# Redesigning a nanobody against streptococcal FabZ

The target was a FabZ family 3-hydroxyacyl-ACP dehydratase from Streptococcus: MDKISMIDNIIYLDTHRIITERRLTMSEDVFGDHFPLFPVLPGVLLLEMISQSLTLFLASFQFPNFFELNFEKVKFQNYARPGDCLKAEIVLKKETIKEYTFSADIKTDTKSIAKIKKIKIIKKGY

The starting binder was a 125-residue nanobody: EVQLVESGGGLVQPGGSLRLSCAASGVIRNVLVMGWFRQAPGKGREFVATHLRWGGNERTNYADSVKGRFTISRDNAGNSVYLQMNSLRAEDTAVYYCLFATPVPGNIFAYEGYWGQGTQVTVSS

Computed backbone of the complex, before any changes:
């Protein structure tokens, strides 16, 4: 089964950051199996949005092939619900010979949804 | 097996222009990124320009050192990418490599990267 796309649009992209956007509607498959009376987006799909955004960033500016993604210090601050327009901002914090370090923030116009202080991606091919 | 073939390199005076082309010898579907990287003697390979295509989204990205002088484009029908290089400077001298990157199905953190053999660009007065 193909992965659910968590990115509708790329709002911004340069060598240091990517901002992506995902509008959530009531007809989304992502809500079909989760709290049918009070739908909220599962936290795993928020992390998936960050992962897909990182894929686009890394593909645009670096060599392919990554070995491992590690999320550290994840904070979920508010629920994401149908009607929300999520923006994920992912910022390159550090690059070494072996790894990248990013931070991520998912929010709407009115509320903060998730923050990840440190995301480590191991470069493959060393 | 897919092979990328660059062309269009050569010797040019400062202020001149060159147009690089890169074509794939086979069929590559769902190419996420087509781009150009370069390597000057004694230096590491550096990002020059990329074109990203994702689900109807398209973005071009340029290194700061080439913004306003270089333009990347790709063939709508397929497997070619181009780099128009204007106002060339001595520091643009390098071997230019094209890159096609496609995600491995089912693993968003793995890519198949296809690199060309490189084409020499020399800017010399």
């Amino acid at each position: 089964m193909d992965k659910i796309s968590m990115i509708d649009n790329i709002i911004y992209l340069d060598t240091h950051r990517i901002i992506t956007e995902r509008r959530l509607t009531m007809s989304e498959d992502v809500f079909g199996d989760h709290f049918p009376l009070f739908p909220v987006l599962p936290g795993v799909l928020l992390l998936e949005m960050i992962s897909q955004s990182l894929t686009l960033f890394l593909a645009s500016f670096q060599f392919p092939n990554f070995f491992e993604l590690n999320f550290e210090k994840v904070k979920f601050q508010n629920y994401a619900r149908p009607g929300d327009c999520l923006k994920a901002e992912i910022v390159l914090k550090k690059e070494t010979i072996k790894e990248y370090t990013f931070s991520a923030d998912i929010k709407t116009d009115t509320k903060s949804i998730a923050k990840i202080k440190k995301i480590k991606i191991i470069k493959k091919g060393y | 097996e897919v092979q990328l073939v660059e062309s269009g390199g050569g010797l040019v005076q400062p202020g001149g222009s060159l147009r690089l082309s890169c074509a794939a010898s086979g069929v590559i579907r769902n190419v996420l990124v087509m781009g150009w990287f370069r390597q000057a003697p004694g230096k590491g390979r550096e990002f020059v320009a990329t074109h990203l295509r994702w689900g109807g989204n398209e973005r071009t990205n340029y290194a700061d050192s080439v913004k306003g002088r270089f333009t990347i484009s790709r063939d709508n029908a397929g497997n070619s990418v181009y780099l128009q290089m204007n106002s060339l400077r001595a520091e643009d001298t390098a071997v230019y490599y094209c890159l096609f990157a496609t995600p491995v199905p089912g693993n968003i953190f793995a890519y198949e990267g296809y690199w060309g053999q490189g084409t020499q660009v020399t800017v010399s007065s």

The site on the target combined a strand running from I7 to D14, a helical face bearing Q52, T55, L56, A59, S60 and F61, and nearby loop residues including K3 to S5 and Q62. It offered hydrophobic side chains alongside backbone available for hydrogen bonds.

The structures and binding effects here are a prediction model's presumably sensible estimates, and none was measured. Numbering is sequential along each chain, with no antibody scheme, and residues belong to the nanobody unless labelled as the target's.

## Round 1

L52I and A101V made predicted binding much weaker. In CDR2, L52 had rested against target L56, while A101 in CDR3 had no stable partner. The variant could not be placed reliably, and the old contacts did not explain why such conservative swaps cost so much.

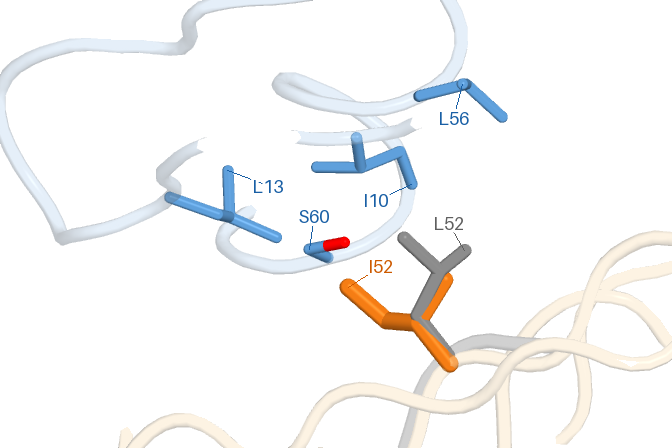
L52I is overlaid on the parent's pose, with the old side chain gray, the new one orange, and target I10, L13, L56 and S60 blue. Throughout, dashed lines are the polar contacts of just the one model drawn; the text counts only contacts that most of the models share.

## Round 2

With L32Y, V33A, T50K and Y111W, predicted binding fell sharply. L32, V33 and Y111 had gathered around target A59, with T50 grazing target S60. No convincing complex emerged. Larger side chains may have crowded the helix, though no single swap could be blamed.

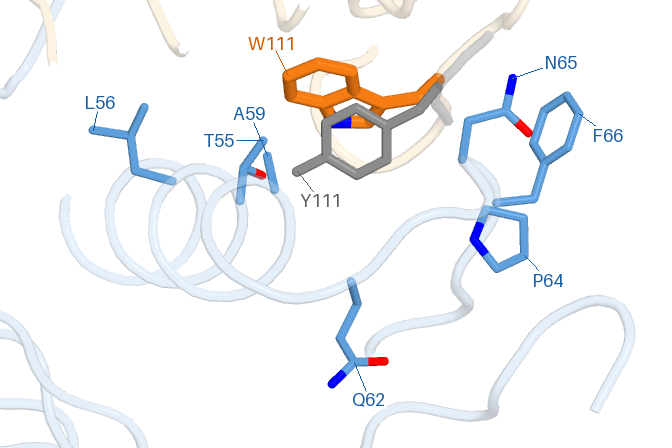
Y111W is shown with target T55, A59, P64 and their neighbours.

## Round 3

V33F, R59S, L99V and I108Y also gave much weaker predicted binding. V33 had touched target A59 and S60, I108 had lain against target K3, and R59 had hydrogen-bonded to the backbone of target I10. L99 had no regular contact. Shortening R59 plausibly loosened the hold on the strand, but there was no dependable pose to confirm it.

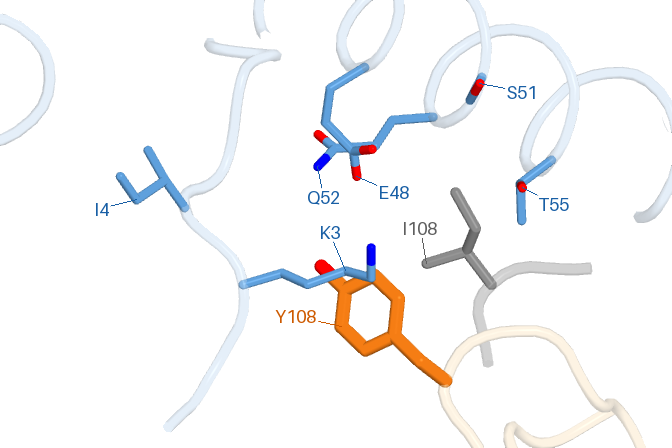
I108Y is superimposed on the parent's pose near target K3, Q52 and T55.

## Round 4

G55K and G113N strengthened predicted binding, and the variant became the parent sequence. Neither glycine had offered much contact. Now K55 in CDR2 hydrogen-bonded to target S5, and N113 in CDR3 bonded to target N65 and the backbone of target F63.

Elsewhere, W54 picked up target I10 and Y111 bonded to the backbone of target P64, although W115 left target F63. Adding polar side chains at both edges of the site probably helped, but their shares could not be separated.

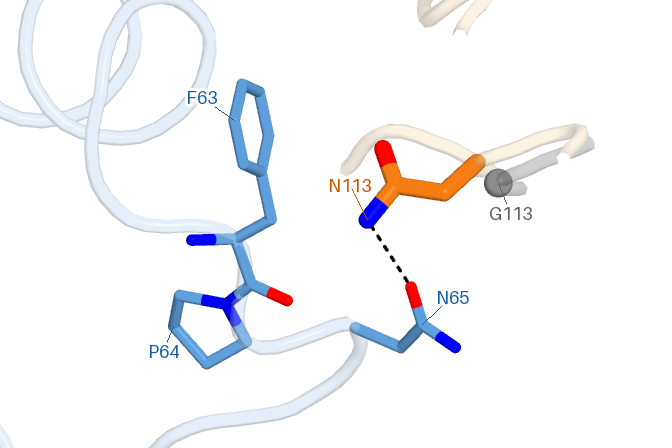
G113N is shown beside target F63, P64 and N65.

## Round 5

Predicted binding was weaker after L32S and F109S. L32 had covered target L56 and A59, and F109 had leaned on target S51 and Q52. S32 made no lasting contact and S109 only skimmed the surface, while Y111 and N113 lost their bonds to target P64 and N65. Serine was probably too small and polar to replace that packing.

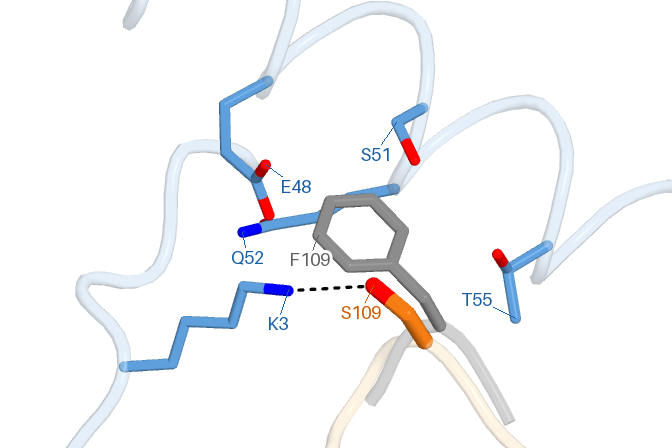
F109S is shown among target K3, E48, S51, Q52 and T55.

## Round 6

L52P with G106A left predicted binding far weaker. In this parent, L52 sat against target I10 and G106 brushed target M1 and K3. The variant found no credible placement. Proline restricts the backbone and lacks an amide hydrogen, so it may have distorted CDR2.

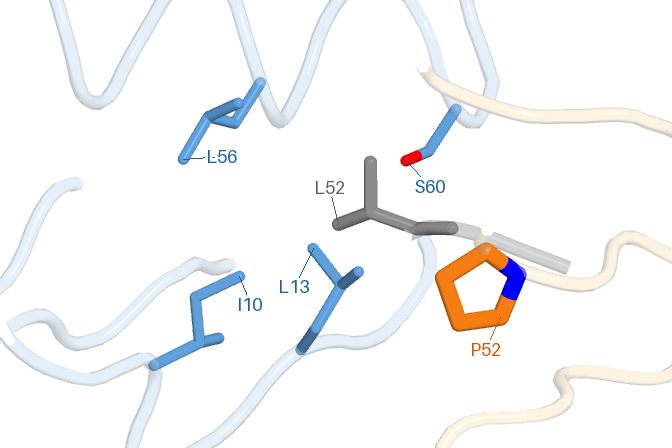
L52P is laid onto the parent's pose beside target I10, L13, L56 and S60.

## Round 7

V33T, R59Y, G106P and N107G greatly weakened predicted binding. T33 gained a bond to the backbone of target A59 but left target S60. Y59 held on to target I10, yet lacked arginine's bond to the backbone of target I11 and its packing against target L13. N57 also let go of target I10, and positions 106 and 107 lost their faint contacts. A poorer grip on the strand seemed a likely contributor.

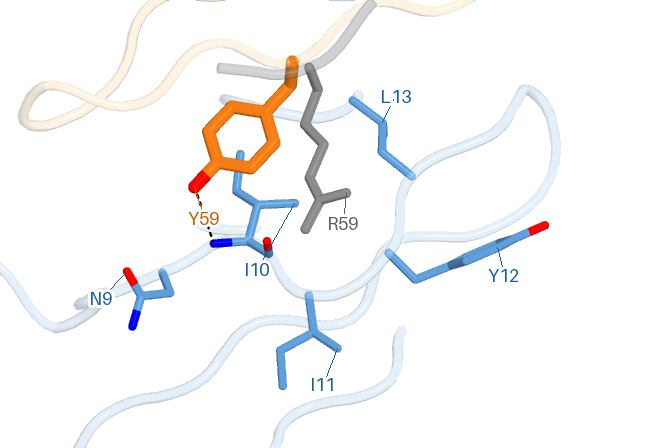
R59Y is shown along target residues N9 to L13.

## Round 8

The combination of N57P, G106E, F109H and Y111W was predicted to bind much more weakly. N57 had bonded to the backbone of target D8 and I10, whereas proline, which cannot donate a hydrogen bond, made no steady contact. W111 stayed on the helix without tyrosine's bonds to the backbone of target L58 and P64. H109 shifted to target F67, and E106 merely grazed target K3. The lost backbone bonds probably mattered.

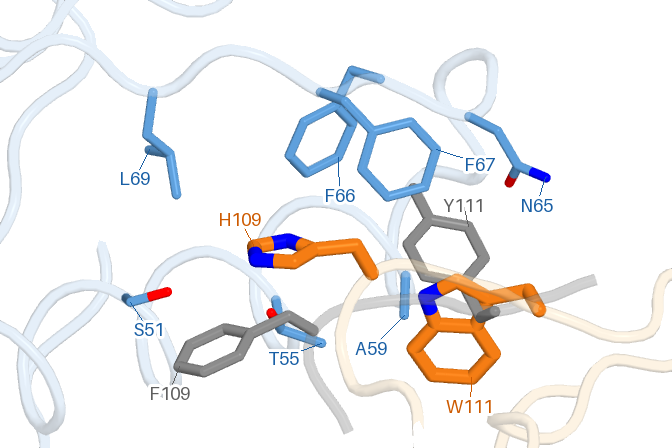
Y111W and F109H are shown with target S51, T55, A59 and F67.

## Round 9

F109Y and Y111H produced weaker predicted binding. Y109 added a hydrogen bond to target S51 and reached target F66 and L69, but left target Q52. H111 still touched target L58 and A59, though without tyrosine's backbone bonds. New contacts, including those of L99 and N113 with target Q62, apparently did not compensate.

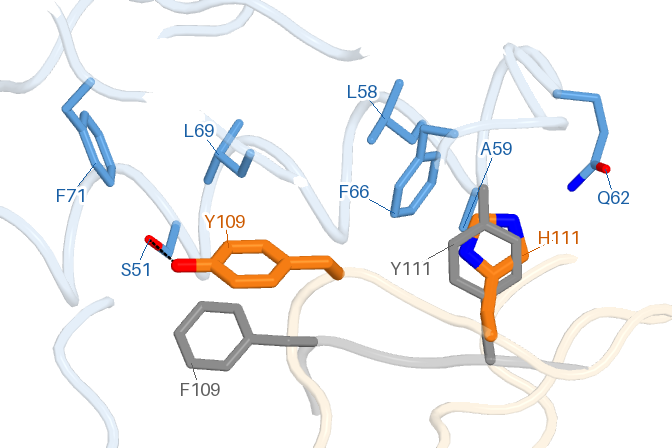
Y111H and F109Y are shown near target S51, L58, A59, F66 and L69.

## Round 10

L52I, W54Y, N57S and A101V gave stronger predicted binding, and all were carried forward. Y54 preserved tryptophan's packing against target I7, I10 and L56 while adding hydrogen bonds to target S5 and the backbone of target I7. I52 touched both target I10 and L56, S57 kept the bond to target I10 but not to target D8, and V101 just reached target A59. N61 gained a bond to the backbone of target L13, while Y111 lost its bond to target P64.

Tyrosine seemed well suited to a hydrophobic patch bordered by exposed backbone. L52I and A101V had fared badly in round 1, so their effect apparently depended on the surrounding sequence.

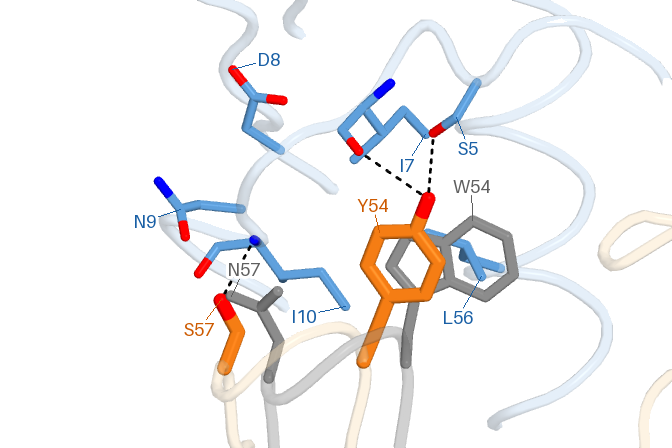
W54Y and N57S are shown with target S5, I7, D8, N9, I10 and L56.

## Round 11

After I52G and S57K, predicted binding dropped steeply. Both original residues had contacted target I10, and the variant had no trustworthy pose. Glycine presumably removed hydrophobic support, while lysine may have been too long to sit against the strand.

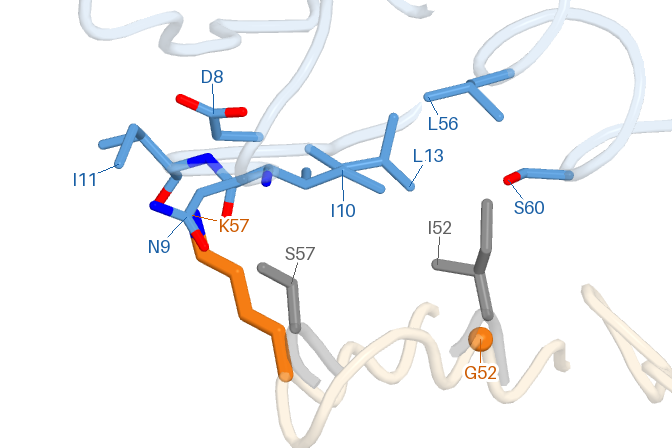
S57K and I52G are overlaid on the parent's pose near target N9, I10 and L56.

## Round 12

N107S and I108L made predicted binding stronger and gave a new parent sequence. S107 gave up a marginal contact with target K3. I108 had no consistent partner by this stage, but L108 settled against target K3, I4 and S5, and F109 also gained target S5. Leucine branches farther from the backbone than isoleucine, which may have suited this loop, although it was not tested alone.

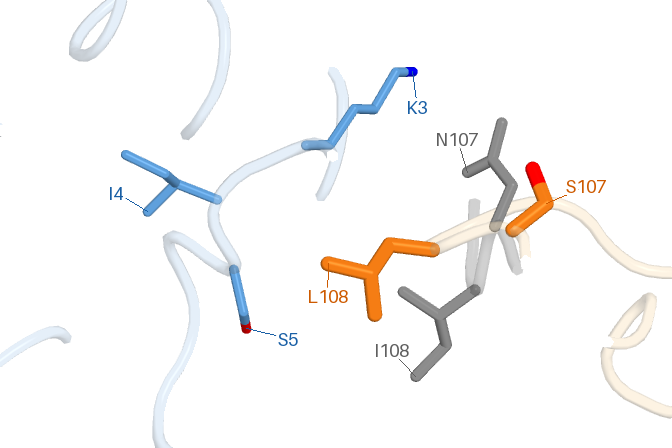
I108L and N107S are shown beside target K3, I4 and S5.

## Round 13

Exchanging neighbours through L108F and F109L weakened predicted binding. F108 kept target K3 and S5 but traded target I4 for Q52. F109 had spanned target S5, I7, Q52 and L56, whereas L109 reached only target S51 and Q52. Y54 also lost its bond to target I7. The ring seemed more useful at 109, where it bridged strand and helix.

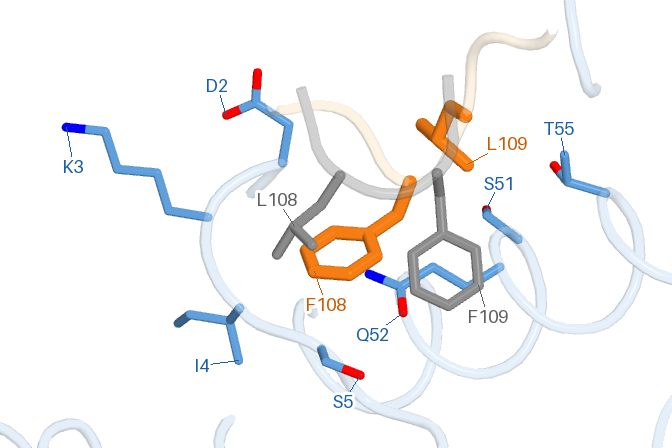
F109L and L108F are shown with target K3, I4, S5, S51 and Q52.

## Round 14

Y54F and N113F led to far weaker predicted binding. Y54 had hydrogen-bonded to the backbone of target I7, and N113 by now to target Q62. A phenylalanine side chain can make neither bond. That loss was a plausible cause, but the variant could not be positioned with confidence and either swap might have dominated.

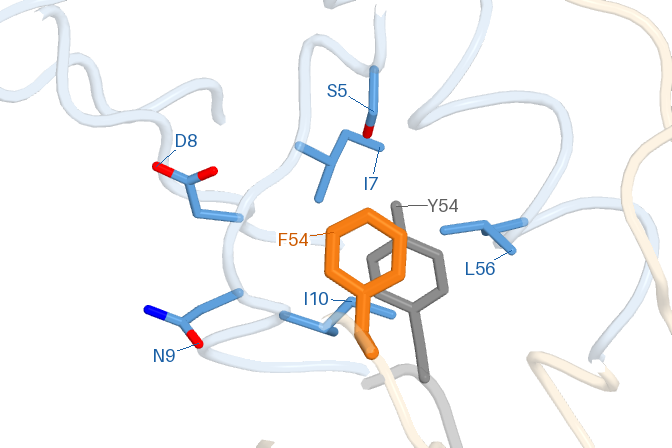
Y54F is shown near target S5, I7, I10 and L56.

## Round 15

With I28T, V104R, F109R and Y111L, predicted binding was weaker. Positions 28 and 104 lacked steady contacts before and after, and L111 retained tyrosine's contact with target T55. R109 only brushed target E48, S51 and T55, and L108 slipped off target K3 and S5. Replacing the bridging ring with a charged side chain was the likeliest cause.

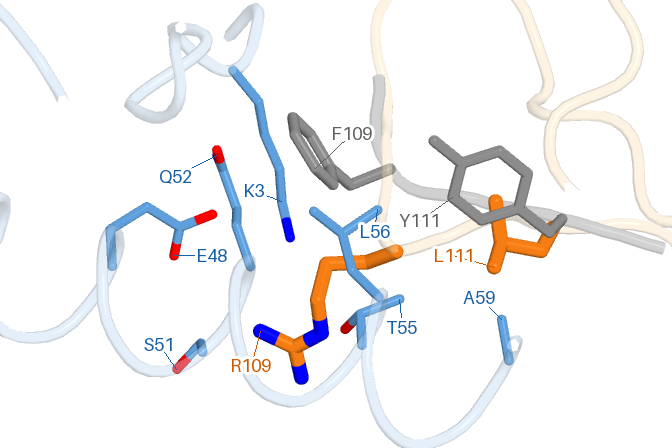
F109R and Y111L are shown with target E48, S51, Q52, T55 and L56.

## The resulting design and what the target favors

The best design came from round 12 and was predicted to bind far more strongly than the start, with a confidently modelled interface. It carried L52I, W54Y, G55K, N57S, A101V, N107S, I108L and G113N.

Its sequence was: EVQLVESGGGLVQPGGSLRLSCAASGVIRNVLVMGWFRQAPGKGREFVATHIRYKGSERTNYADSVKGRFTISRDNAGNSVYLQMNSLRAEDTAVYYCLFVTPVPGSLFAYENYWGQGTQVTVSS

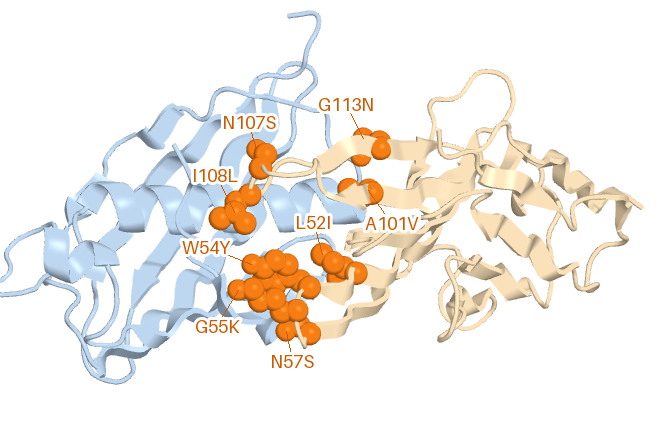
The final complex is shown with the target pale blue, the nanobody pale orange, and side chains that differ from the start as orange spheres.

Along the target strand, the predictions favored hydrogen bonds to backbone, supported by hydrophobic packing. Y54 and K55 bonded to target I7, S57 to target I10, R59 to target I11 and N61 to target L13, while aliphatic I52 and the Y54 ring covered target I10.

Over the helix and loops, they favored leucine at 108 against target K3 to S5, phenylalanine at 109 between strand and helix, and a polar N113 beside target Q62. L32, V33, T50 and Y111 lined the helix, and framework aromatics F37, F47 and W115 gathered around target F61 and Q62.

They disfavored variants with proline at 52 or 57, glycine at 52, replacements for R59 or F109, or phenylalanine at both 54 and 113. Every round combined swaps, so these preferences are inferences, and a swap that fares poorly in one sequence may still be accommodated in another.